Editing a nanobody against a bacterial cytidyltransferase-like domain-containing protein

Target sequence: MAKALVFGTFDVLHEGHKFFLTKAKELADELIAVVALDEYVEMIKKKKPVEDQYQRMENVRKTGIANEVVLSDKEIGTYIIVKEKNPDVIAFGYDQSELAEDFINWIKDNNLNIKTAVIDPFHPEQYKSSLLSK

Starting nanobody: QVQLQESGGGLVEAGGSLRLSCLGSGLTSALDVVGWFRQAPGKEREFVASIILHKGTTNYADSVKGRFTISRDNAKNTVYLQMSSLKPEDTAVYYCAGALNFFSMVWGQGTQVTVSS

The site on the target includes a helical stretch bearing E39, Y40, M43 and I44, strand residues F7, G8 and V34, loop residues from S72 to Y79, and helical L99 and D102. Numbering runs sequentially along each chain, without an antibody scheme. All structures and binding outcomes here are computed predictions, not assay measurements. Each variant edits the current lead, initially the starting nanobody, and is compared with it.

1. Q: What does I52Y+F103Q+M105E, in CDR2 and CDR3, do? A: Predicted binding is greatly reduced, and the lead stays. Originally, binder I52 grazes target I44, F103 lies against target F7, G8 and A36, and M105 against target Y40 and M43. The variant cannot be placed reliably. Polar groups may suit these hydrophobic surfaces poorly, but no edit is isolated.

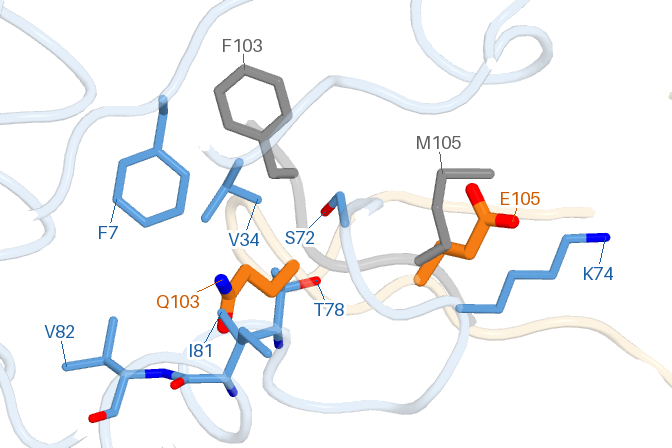
F103Q and M105E on the earlier pose near target F7, V34 and S72, with old side chains gray, new ones orange and target residues blue. Only one of the repeated predictions is pictured each time, with dashes for its possible hydrogen bonds; only those that persist from model to model count as bonds in the text.

2. Q: How does N101Q in CDR3 fare? A: Predicted binding is essentially unchanged, so the edit is not kept. Asparagine touches target Y79 and D102, whereas the longer glutamine keeps only D102. This pose apparently tolerates either amide.

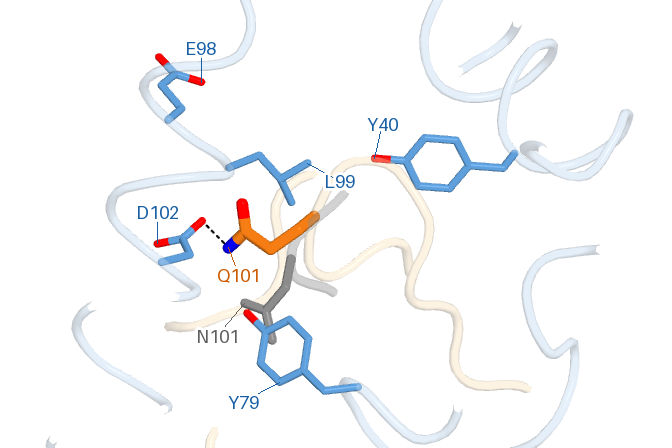
N101Q with target Y79, L99 and D102.

3. Q: What about T58E+N59R in CDR2 plus F103T? A: The modelled interaction stays about level, and the lead stands. Binder position 58 has no lasting contact either way. R59 hydrogen-bonds to the backbone of target I44 instead of M43. The smaller T103 keeps target F7, loses G8 and A36, and gains Y79 and a backbone hydrogen bond with D73. Gains may offset losses.

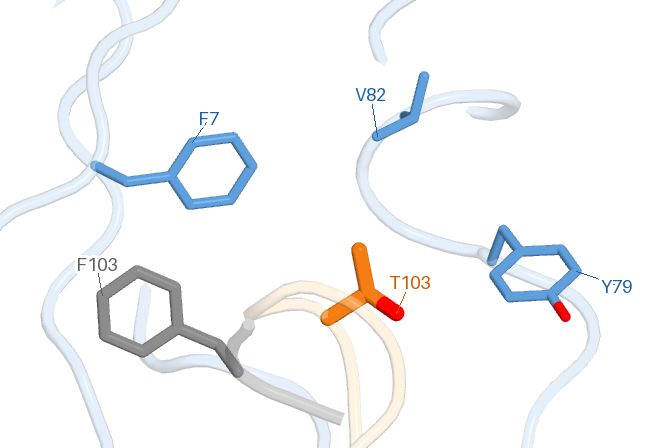
F103T with target F7, Y79 and V82, the old binder laid onto the new pose.

4. Q: How does V33F+N59S+S104H, spanning all three CDRs, compare? A: It is strongly disfavored by the calculation and dropped. In the lead, binder V33 rests on target M43 and I44, N59 bonds to the M43 backbone, and S104 skims target G77 to Y79. The larger rings might crowd the interface, but no dependable pose emerges to show it.

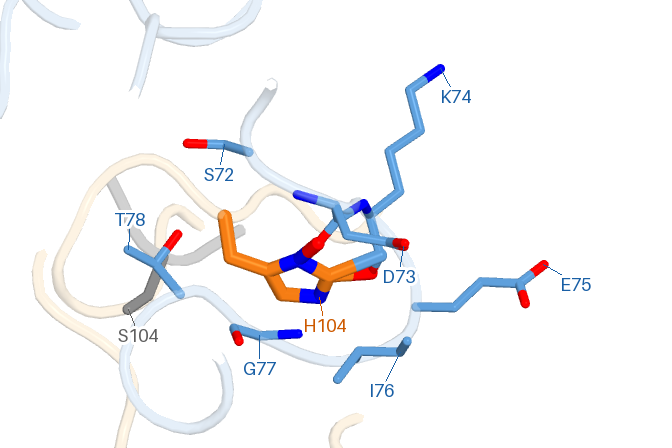
S104H beside the target loop from S72 to T78.

5. Q: What follows from S50E+N59Q in CDR2 with F102Y in CDR3? A: The modelled interaction gets much weaker, leaving the lead in place. Binder S50 and N59 originally hydrogen-bond to the backbone of target M43, while F102 meets target Y40 and L99. The new pose is uncertain. Glutamate cannot normally donate a hydrogen bond as serine does, which is one possible cause.

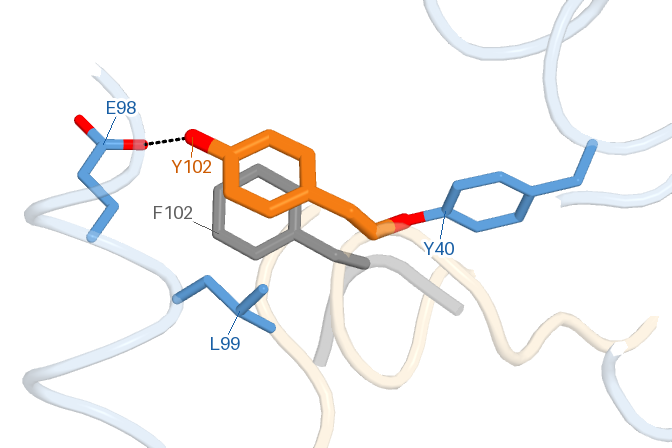
F102Y with target Y40, E98 and L99.

6. Q: What happens with H54R in CDR2 and L100I+F102P in CDR3? A: Predicted binding is greatly improved, and this becomes the current lead. The pose shifts. Binder L100 only brushed target G77, but I100 sits against G77 and T78. P102 trades target Y40 and L99 for F7 and Y79. Binder N101 gains a backbone hydrogen bond with target Y79, and F103 gains one with Y40. R54 has no stable partner, where histidine grazed target E98. Proline and a beta-branched residue may stiffen the loop usefully, though the edits share the credit.

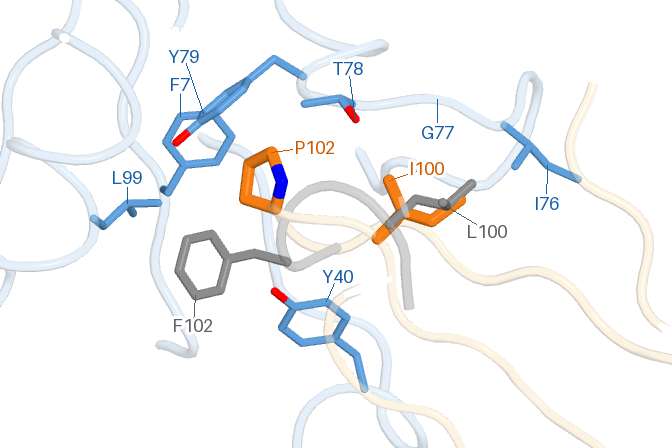
F102P and L100I with target F7, G77, T78 and Y79, the old binder laid onto the new pose.

7. Q: What is the effect of F103L in CDR3? A: It is predicted to impair binding severely and is discarded. The phenylalanine contacts target F7, G8, V34, V35, A36 and Y40, of which leucine retains only F7, adding L99. The pose moves, and binder N101 loses its backbone bond with target Y79. Leucine seems too small to fill this pocket.

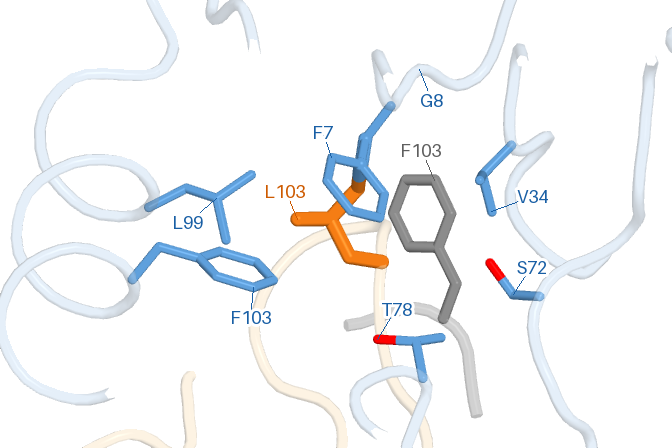
F103L with target F7, G8, V34 and L99.

8. Q: Where does I100L+N101G+M105F leave CDR3? A: Predicted binding is reduced, so the lead holds. In a shifted pose, binder L100 leaves target G77 and T78 for Y79. G101 loses asparagine's hydrogen bonds to target Y40, Y79 and D102, while F105 keeps methionine's partners. The lost bonds and glycine's flexibility are plausible causes.

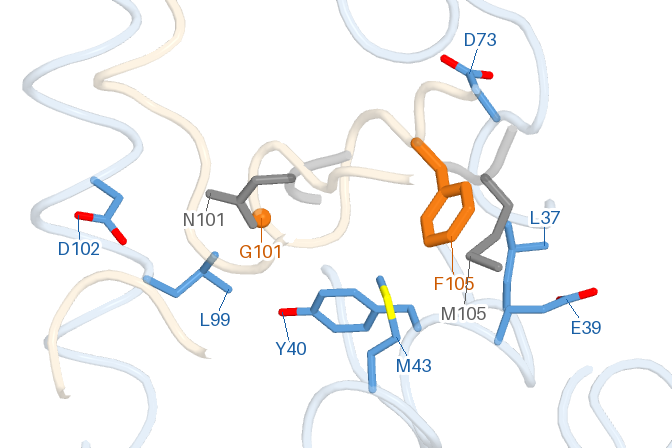
M105F and N101G with target L37, Y40, M43 and D102.

9. Q: Does V106T in CDR3 matter? A: The modelled interaction gets far weaker, and valine stays. Both side chains touch target I76, so the contacts do not explain the drop. Placing a hydroxyl against a hydrophobic partner may be costly.

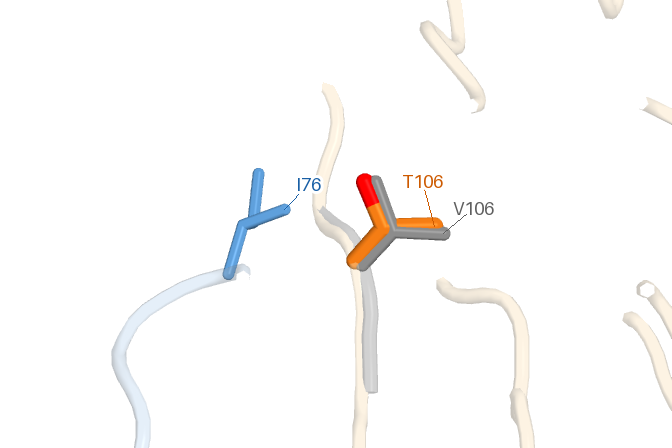
V106T with target I76, the old binder laid onto the new pose.

10. Q: And M105L, also in CDR3? A: The calculation favors it, making it the current lead. Leucine keeps target L37, E39 and Y40 but gives up M43, and neighboring binder S104 gains a hydrogen bond to the backbone of target G77. A shorter, less flexible hydrophobic side chain may let the loop settle closer.

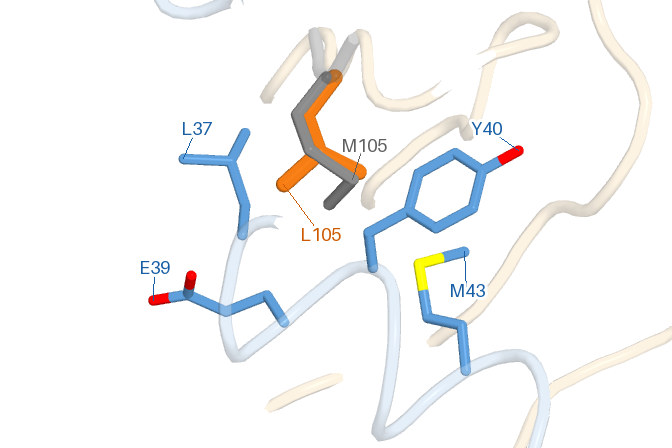
M105L with target L37, E39, Y40 and M43.

11. Q: What comes of V33A+L53W+I100L, one edit per CDR? A: This combination is predicted to impair binding and is set aside. Binder A33 scarcely reaches target M43 and I44, which valine covers, and position 53 remains without a regular partner. L100 loses target G77 and T78, and binder S104 loses its bond to G77. Looser packing at both sites may contribute.

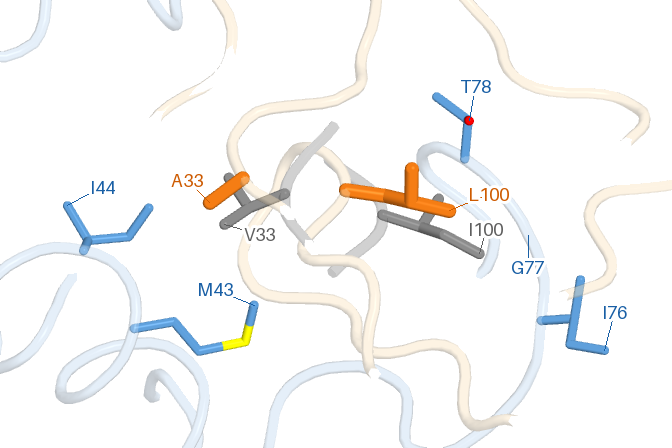
I100L and V33A with target M43, I44, G77 and T78.

12. Q: What does I100L do alone? A: Predicted binding is sharply reduced, and isoleucine is retained. Leucine keeps target G77 but loses T78, while binder N101 loses its backbone bond with target Y79 and P102 leaves target F7. The two side chains are isomers, so the branch position probably matters to the loop's shape.

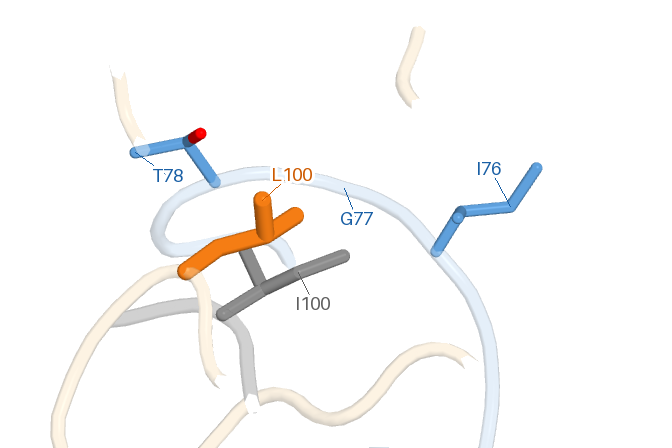
I100L with target I76, G77 and T78.

13. Q: How does F103L behave now that the lead carries L105? A: It is heavily disfavored by the calculation and not adopted. Leucine holds target F7 and reaches Y79 but loses G8, V34 to A36 and Y40. Its backbone bond switches from target Y40 to S72. A new salt bridge between binder R54 and target E98 apparently cannot compensate.

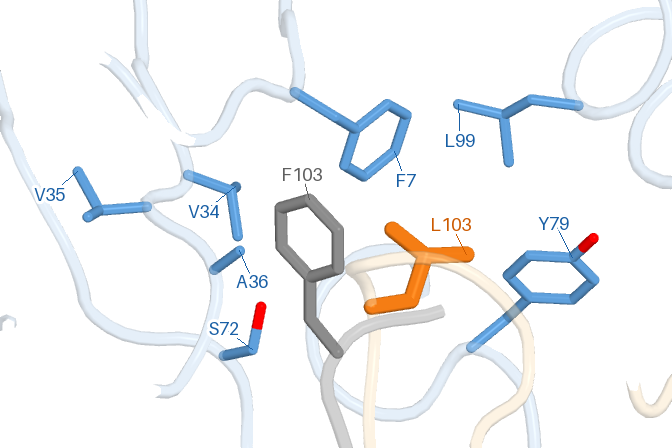
F103L with target F7, V34, V35, A36 and Y79.

14. Q: What results from A30R in CDR1 with P102G+L105F in CDR3? A: The modelled interaction gets much weaker, and the lead is unchanged. Binder A30 only skimmed target T78, whereas R30 forms a salt bridge with target D102. F105 adds target M43. However, G102 loses proline's packing against target F7, Y79 and L99. A looser loop could outweigh the gains, though the edits are not separated.

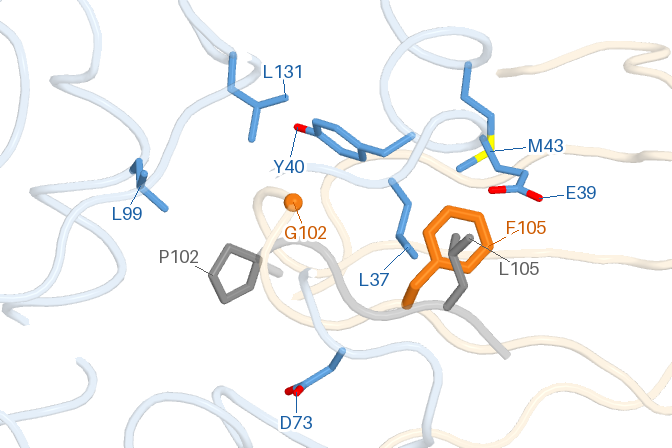
L105F and P102G with target L37, Y40, M43 and L99.

15. Q: What about I100V in CDR3? A: Predicted binding is greatly reduced, so the edit is dropped. Valine only grazes target Y40 and G77, losing isoleucine's packing on G77 and T78, and binder N101 loses a hydrogen bond to target Y79. Taken with leucine, this suggests the position needs both beta-branching and isoleucine's reach.

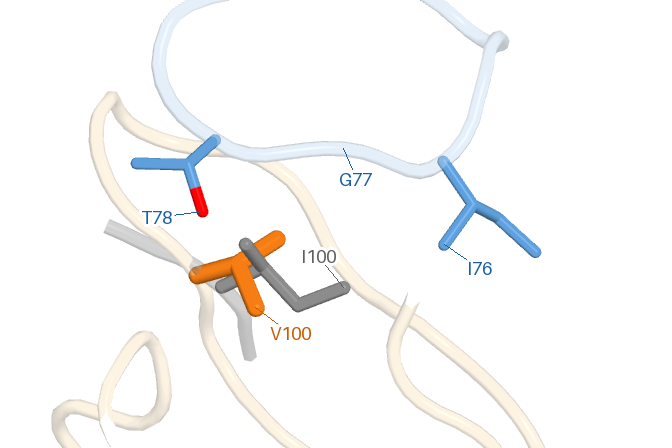
I100V with target I76, G77 and T78.

16. Q: How is N101F, in the same loop, judged? A: The calculation strongly disfavors it, and asparagine remains. The ring lies against target L99 and D102, but the hydrogen bonds to target Y79 and D102 disappear. In this pose, hydrophobic bulk seems a poor substitute for a small amide.

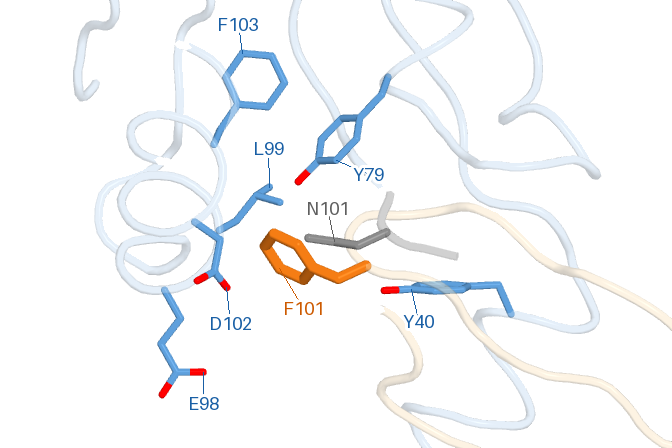
N101F with target Y79, L99 and D102.

17. Q: What does S50N in CDR2 with N101Q+F103M in CDR3 do? A: The set is predicted to impair binding greatly and is not kept. Binder N50 keeps serine's bond to the target M43 backbone but loses its packing. M103 covers much of phenylalanine's pocket, though its backbone bond moves from target Y40 to S72. Q101 loses the hydrogen bonds to target Y79 and D102. Glutamine was tolerated before those bonds formed and may matter now, but it is not isolated here.

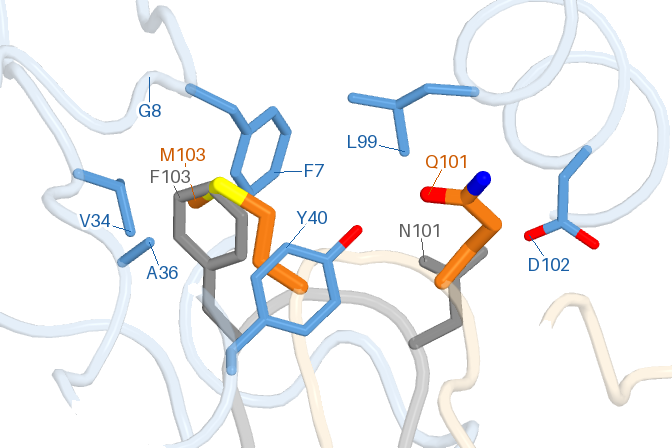
F103M and N101Q with target F7, V34, Y40 and D102.

The best design overall is variant 10, carrying H54R+L100I+F102P+M105L. Its predicted binding is greatly improved over the start, with moderate confidence in the modelled interface.

Final nanobody: QVQLQESGGGLVEAGGSLRLSCLGSGLTSALDVVGWFRQAPGKEREFVASIILRKGTTNYADSVKGRFTISRDNAKNTVYLQMSSLKPEDTAVYYCAGAINPFSLVWGQGTQVTVSS

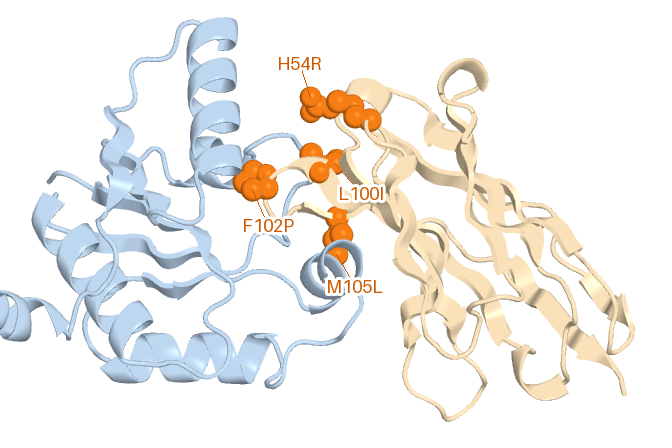
The final complex, with the target pale blue, the binder pale orange and side chains that differ from the start as orange spheres.

The predictions favor a precisely shaped CDR3: isoleucine at 100 against target G77 and T78, asparagine at 101 bonding to target Y79 and D102, and phenylalanine at 103 filling the pocket around target F7, V34 and A36. Proline at 102 fits against target F7, Y79 and L99, though it is never tested alone. Binder S104 bonds to the target G77 backbone, leucine is preferred to methionine at 105 beside target L37 and Y40, and valine to threonine at 106 against target I76.

Around this loop, binder V33, F37, F47 and A97 give target M43 a hydrophobic surround, and S50 bonds to its backbone. Framework E44 and R45 form salt bridges with target K48 and E39, respectively.

In this pose, the calculations argue against leucine or valine at 100, losing the hydrogen bonds at 101, leucine at 103 and a hydroxyl at 106. They also disfavor the combinations that put glycine into CDR3, and new contacts elsewhere do not appear to make up for disturbing that loop.